Interviewer: What is the target?

Designer: A DUF1134 domain-containing protein from Pseudomonadota. Its site combines strands and loops, with both hydrophobic and charged side chains. Every structure and binding outcome here is computed, not measured.

Interviewer: The target sequence is: MPRRPRRDEVLNAGSNFLGVTVEALGGAIERIFADYGDRPTAYIAGEEGSGAIGIGLRYGKGLVHMKSAQRPTEVYWQGPSIGFDTGANASRVFTLAYFLDNPEQIFRRFPGVEGSAYFIGGLGVNYQRAEGIVLAPIRAGVGFRLGANVGWLSYSKKRNILPF

The starting minibinder, 84 residues long, is: MTLEEKYEIAVRDMGEVQKNEKSSKKRIKKAIADTKKKIKENPTEAAQKELAELQKELELNEKGEKIDNGMFEAELRKLEELMQ

Predicted starting complex, target first:
Amino acid sequence: MPRRPRRDEVLNAGSNFLGVTVEALGGAIERIFADYGDRPTAYIAGEEGSGAIGIGLRYGKGLVHMKSAQRPTEVYWQGPSIGFDTGANASRVFTLAYFLDNPEQIFRRFPGVEGSAYFIGGLGVNYQRAEGIVLAPIRAGVGFRLGANVGWLSYSKKRNILPF
Amino acid sequence: MTLEEKYEIAVRDMGEVQKNEKSSKKRIKKAIADTKKKIKENPTEAAQKELAELQKELELNEKGEKIDNGMFEAELRKLEELMQ
């Protein structure tokens, strides 16, 4: 089964996971597909929340799903949350990944792509890139409407208090 | 991966993040200057609101620079200690 997820497969997985309609997610997916194509190599489904109050850190945990892998790979992430001044609620994050062909490639820092933040249909996107791999995290909620620089996230095999 | 290689990667990533933040700051400052010119020519509530939003965005950019620089400094210090 060597097929990459198709648009409808991505929309259904993301819509179900984020708890949003396919229509709401479609705008963000169409924009990501326009930027990087309709053949992501993986997706990451997880939850993240803010760290200590006033510190501007966020922490997440999720699963990397690849068609080439029989089991998803557990992943944690941490990094600055400037512009993500949210309440206490954890938020689901659905991330499309491009050129991620081996789940071990995820375990590193991914600086944000300058100027890539946007907000469509109640969903925020800000691209991250490292070593030719592109990540497009999709988040419901606040924080992305101001277009602030998102910095970076570091992905790891275990939860790290400091993002290094 | 060796400690020296981790150090070099952290320096590279710090540079990329700092470059991105400087580029965003320049873009935000230009938007602020353009909006101030619009207000001088025709002071509308919409333009004044846009200016306030841009000024907040600049504040967030500068706060992000401080946080990012502090984190990279801490990481580099930790690696230096481990390499002793």

The first design is Val17His/Glu57Asp/Asn61Glu. On binder helix 1, Val17 rests against target Pro111 and Trp152. On helix 2, Glu57 meets target Ala148, and Asn61 grazes target Asn149. Do these substitutions hurt binding?

Designer: Yes, predicted binding is far worse, with no reliable placement on the target. Polar histidine may suit valine's hydrophobic surroundings poorly, but no substitution is isolated.

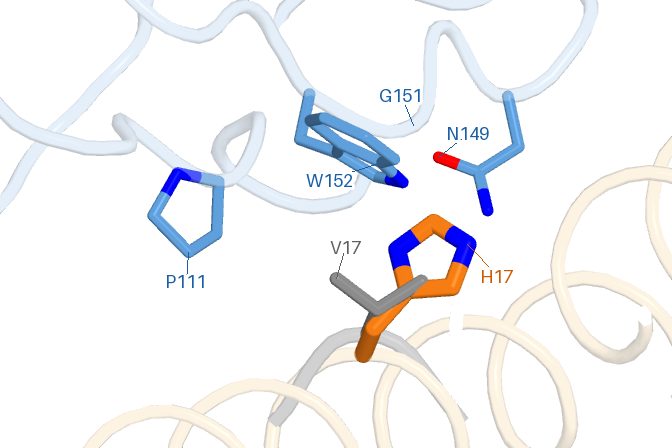
Val17His overlaid on the earlier pose, with the old side chain gray, the new one orange, and target Pro111 and Trp152 blue. The close-ups each come from a single predicted structure, whose polar contacts are dashed; the description keeps to bonds found in a majority of the models.

Interviewer: Binder Asp13 and Arg27 form salt bridges with target Arg109 and Glu114, respectively. Binder Met71 sits against target Leu57, Pro80, Trp152 and Pro163. True or false: Asp13Asn/Arg27Asn/Met71Glu strengthens binding.

Designer: False; modelled binding gets much weaker, and the complex is uncertain. Neutralizing the bridges could contribute, as could putting a charge in a hydrophobic patch.

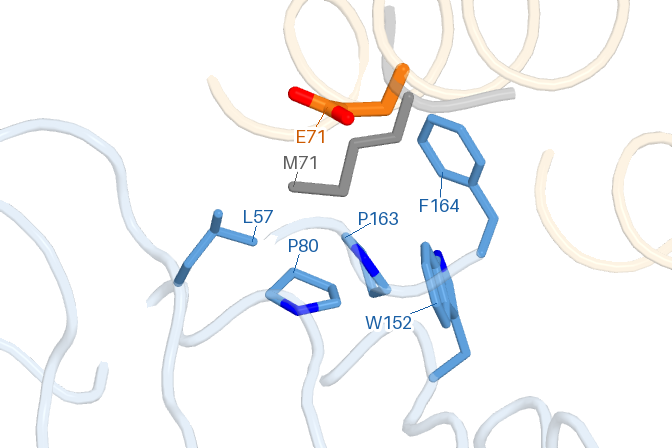
Met71Glu overlaid on the earlier pose, with target Leu57, Pro80, Trp152 and Pro163.

Interviewer: Binder Ala10 grazes target Arg109, binder Gly64 grazes target Ile82, and binder Asp68 hydrogen-bonds to target Trp152. Does Ala10Asn/Gly64Ile/Asp68Met reduce affinity?

Designer: No, predicted affinity stays about level, so the start remains the incumbent. Asn10 hydrogen-bonds to target Arg109, Ile64 makes only glancing contacts, and Met68 lies against target Pro80, Val150 and Trp152. Losses may offset this, including binder Glu75's salt bridge to Arg109.

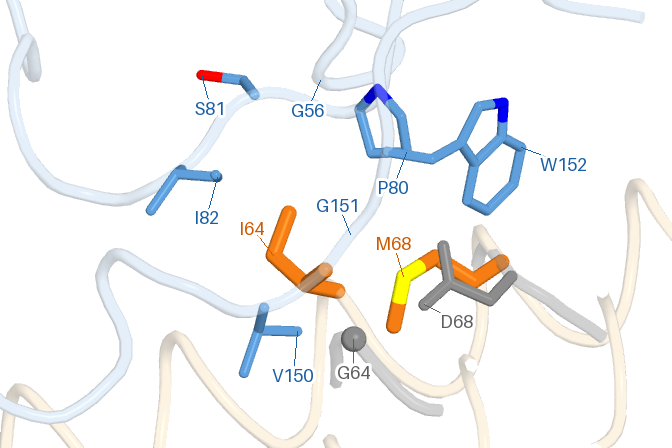
Asp68Met/Gly64Ile with target Pro80, Ile82, Val150 and Trp152.

Interviewer: Binder Arg12 pairs with target Glu131, close to the target's like-charged Arg108. Binder Glu16 and Val17 both touch target Pro111. Is Arg12Ala/Glu16Gly/Val17Met likely to strengthen binding?

Designer: No, it is predicted to weaken it greatly, leaving no dependable pose. A lost salt bridge, a helix loosened by glycine or crowding by methionine could each be responsible.

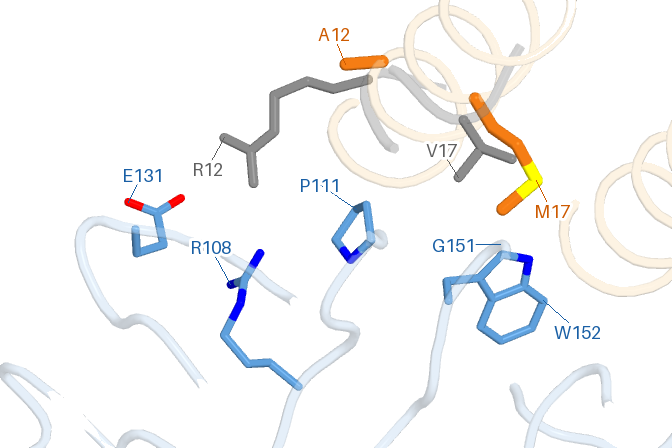
Val17Met/Arg12Ala overlaid on the earlier pose, with target Arg108, Pro111, Glu131 and Trp152.

Interviewer: What's the verdict on Glu16Asp alone, at that contact with target Pro111?

Designer: Unfavourable, with weaker predicted binding. Asp16 has no steady contact, and binder Lys78 loses target Phe164. The charge is unchanged, so the shorter reach probably matters.

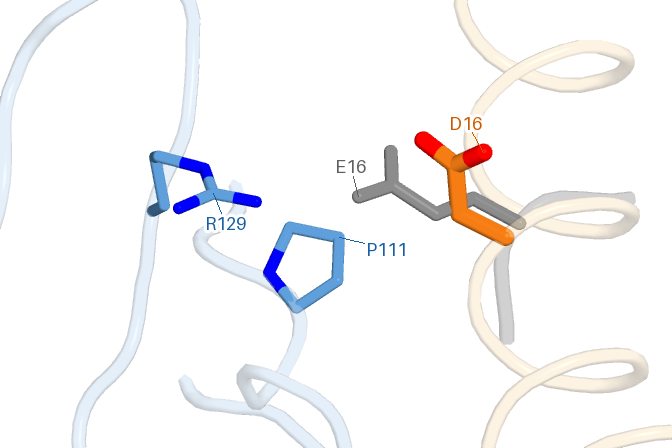
Glu16Asp with target Pro111 and Arg129.

Interviewer: Binder Leu60, on helix 2, leans on target Ile82. True or false: Leu60Gln binds less tightly than the incumbent.

Designer: False; computed binding is roughly equal, and the incumbent stays. Gln60 meets target Phe144, and binder Arg27 and Ile28 reach target Leu146, while binder Phe72 loses target Trp152. These changes may cancel out.

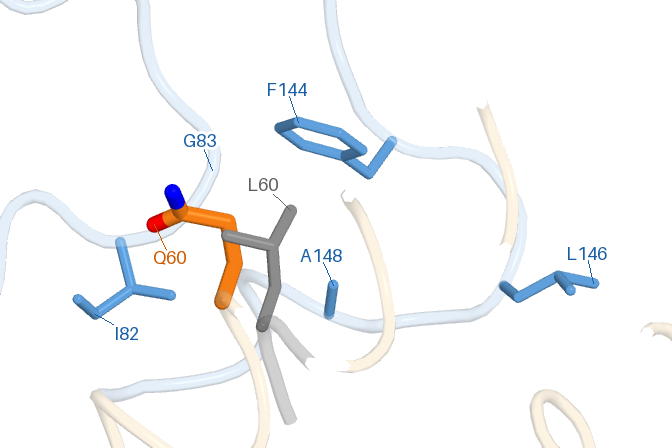
Leu60Gln with target Ile82, Phe144 and Leu146.

Interviewer: Binder Ala10, on helix 1, only brushes target Arg109. Does Ala10Met hurt binding?

Designer: Yes, severely in the prediction, which gives no convincing complex. Asparagine is tolerated here alongside other substitutions, so methionine may be too long or too nonpolar beside that arginine.

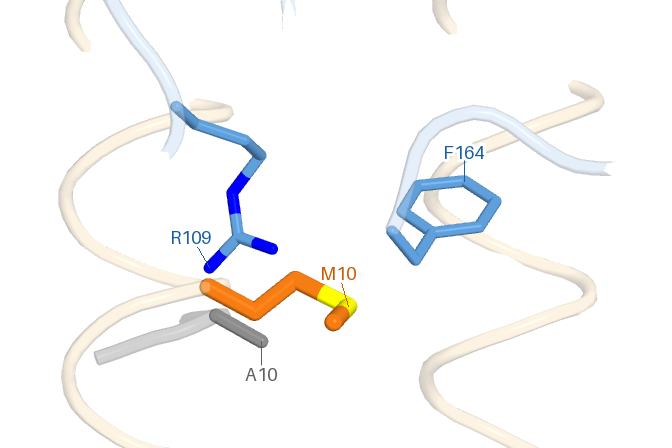
Ala10Met with target Arg109 and Phe164.

Interviewer: Binder Asp13, Glu16 and Ser23 contact target Arg109, Pro111 and Glu114, respectively. True or false: Asp13Asn/Glu16Gln/Ser23Ala strengthens binding.

Designer: False; expected binding falls sharply, with no clear placement. Losing Asp13's charge is again a suspect, though again it comes with other changes.

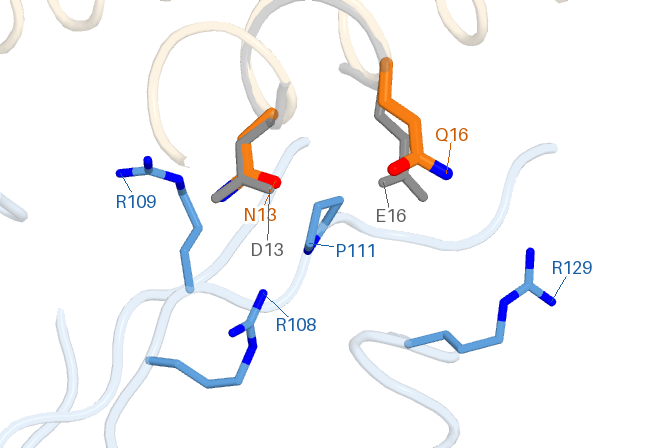
Asp13Asn/Glu16Gln overlaid on the earlier pose, with target Arg109 and Pro111.

Interviewer: Binder Glu75, on helix 2, forms a salt bridge with target Arg109 and touches target Phe164. Does Glu75Val reduce affinity?

Designer: Yes, predicted affinity drops steeply, and the pose is unreliable. Valine is short, uncharged and less comfortable in helices, any of which might explain it.

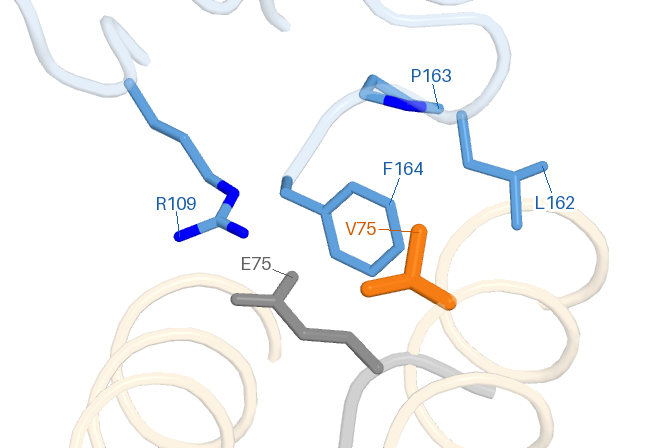
Glu75Val with target Arg109 and Phe164.

Interviewer: Binder Asn20 hydrogen-bonds to the target's Gly112 backbone and touches its Glu114. Binder Asp68 hydrogen-bonds to target Trp152, and binder Phe72 rests on target Arg109 and Trp152. Is Asn20Gly/Asp68Leu/Phe72Trp likely to strengthen binding?

Designer: Yes, predicted binding improves, and this becomes the incumbent. The pose shifts: Leu68 nestles against target Pro80, Ile82 and Trp152, Trp72 spans target Arg109, Trp152 and Phe164, and Gly20 makes little contact. Binder Met71 gains target Phe164 but loses Leu57 and Trp152. Better hydrophobic coverage is a plausible reason, though no substitution earns the credit alone.

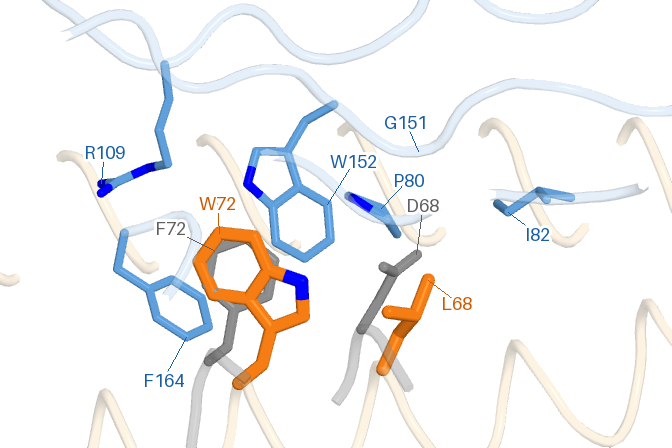
Asp68Leu/Phe72Trp with target Pro80, Ile82, Arg109, Trp152 and Phe164.

Interviewer: Binder Leu68 now occupies that hydrophobic patch, Glu57 touches target Arg145, and binder Lys56 has no steady partner. What's the verdict on Lys56Leu/Glu57Lys/Leu68Arg?

Designer: Unfavourable, with far weaker modelled binding and no trustworthy pose. Burying arginine's charge may be costly, and Lys57 may repel target Arg145.

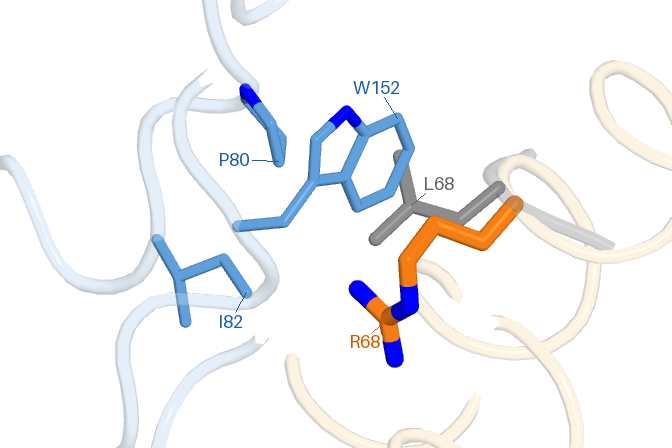
Leu68Arg overlaid on the earlier pose, with target Pro80, Ile82 and Trp152.

Interviewer: Binder Ser23 and Glu57 meet target Glu114 and Arg145, respectively, while binder Trp72 covers target Arg109, Trp152 and Phe164. True or false: Ser23Lys/Glu57Ile/Trp72Phe binds less tightly than the incumbent.

Designer: True, it is predicted to bind much less tightly, with its placement unresolved. The smaller ring may cover too little in the shifted pose, but the other substitutions could matter as much.

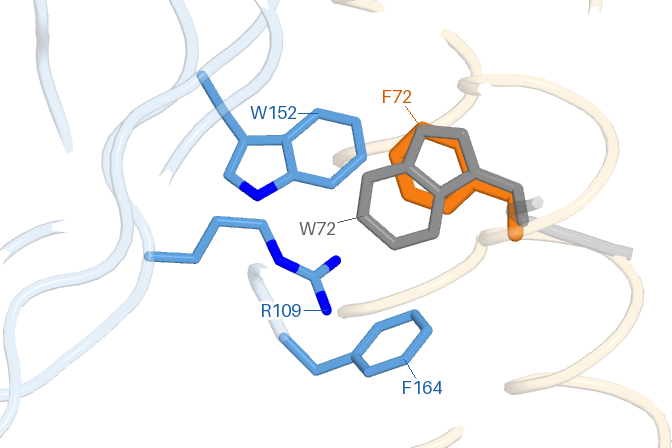
Trp72Phe with target Arg109, Trp152 and Phe164.

Interviewer: Binder Asn61, on helix 2, has no lasting target contact in the incumbent. Does Asn61Phe hurt binding?

Designer: No, it helps predicted binding and is carried forward. Phe61 settles against target Ile82, Gly147 and Val150. Binder Glu21 also gains target Val150, and binder Met71 regains target Trp152, though helix 1 loses contacts with target Gly147. The ring probably fills hydrophobic space that asparagine leaves unused.

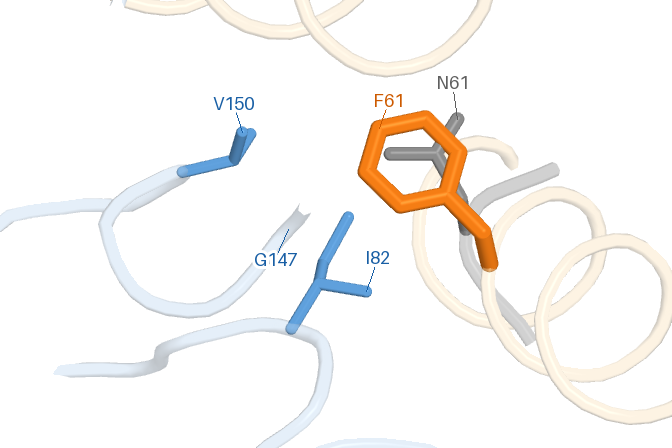
Asn61Phe with target Ile82, Gly147 and Val150.

Interviewer: Binder Asp13 holds its salt bridge with target Arg109 and also touches target Pro111. True or false: Asp13Glu strengthens binding.

Designer: False; computed binding gets far weaker, without a credible pose. Glutamate keeps the charge but adds a methylene, suggesting that this position needs precise geometry.

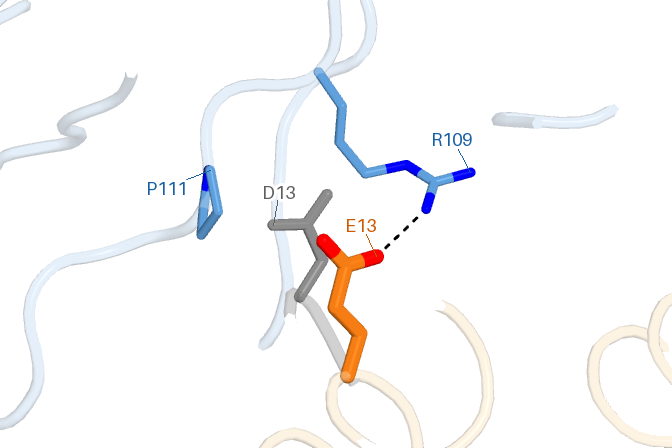
Asp13Glu with target Arg109 and Pro111.

Interviewer: Binder Ser23 hydrogen-bonds to target Glu114, binder Glu57 skims the target loop around Arg145, and binder Phe61 presses on target Ile82, Gly147 and Val150. Does Ser23Gly/Glu57Val/Phe61Ile reduce affinity?

Designer: Yes, it reduces predicted affinity. Gly23 loses the hydrogen bond, Val57 still skims the loop, and Ile61 only brushes the ring's former partners. Binder Met71 also loses target Trp152. A looser fit is the likely cause, though the substitutions' shares are unknown.

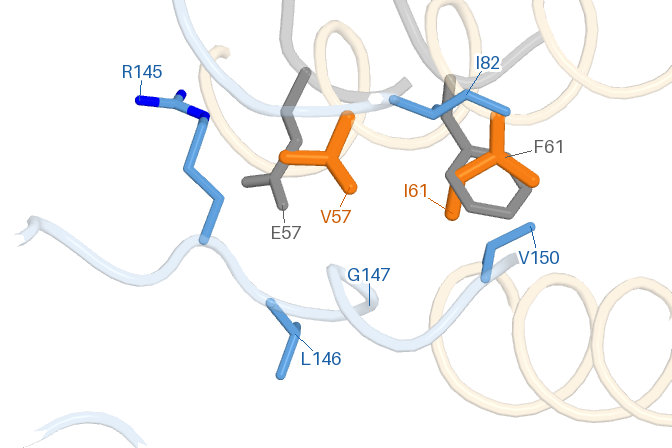
Phe61Ile/Glu57Val with target Ile82, Arg145, Leu146, Gly147 and Val150.

Interviewer: Which design is best overall?

Designer: The one carrying Asn20Gly/Asn61Phe/Asp68Leu/Phe72Trp. It is predicted to bind far better than the start, with a confidently modelled interface. Its sequence is: MTLEEKYEIAVRDMGEVQKGEKSSKKRIKKAIADTKKKIKENPTEAAQKELAELQKELELFEKGEKILNGMWEAELRKLEELMQ

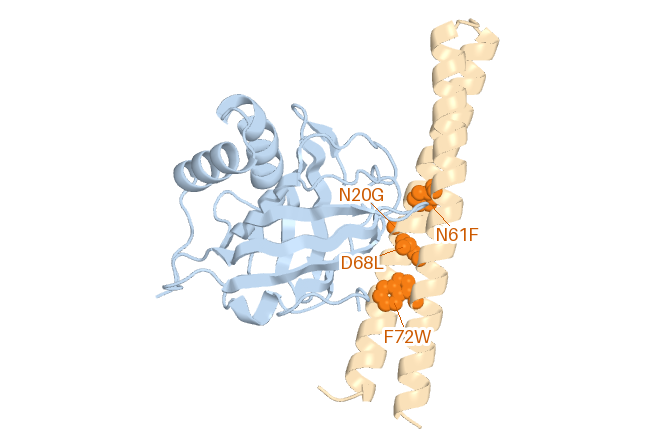
The final complex, with the target pale blue, the binder pale orange and side chains that differ from the start as orange spheres.

Interviewer: What does this target want from a binder?

Designer: The predictions favour a hydrophobic face on helix 2. The clearest case is Phe61, an aromatic ring against target Ile82 and Val150. Binder Leu68, Met71 and Trp72 together cover target Pro80, Trp152 and Phe164, although their support comes from combined substitutions.

They also favour acids of particular lengths: a short Asp13 for target Arg109, and a longer Glu16 for target Pro111. Binder position 75 does better with glutamate than valine, and position 10 with alanine than methionine. Avoid assuming that aspartate and glutamate are interchangeable and, more tentatively, avoid charges at binder positions 61, 68 and 71, which face the target's hydrophobic surface.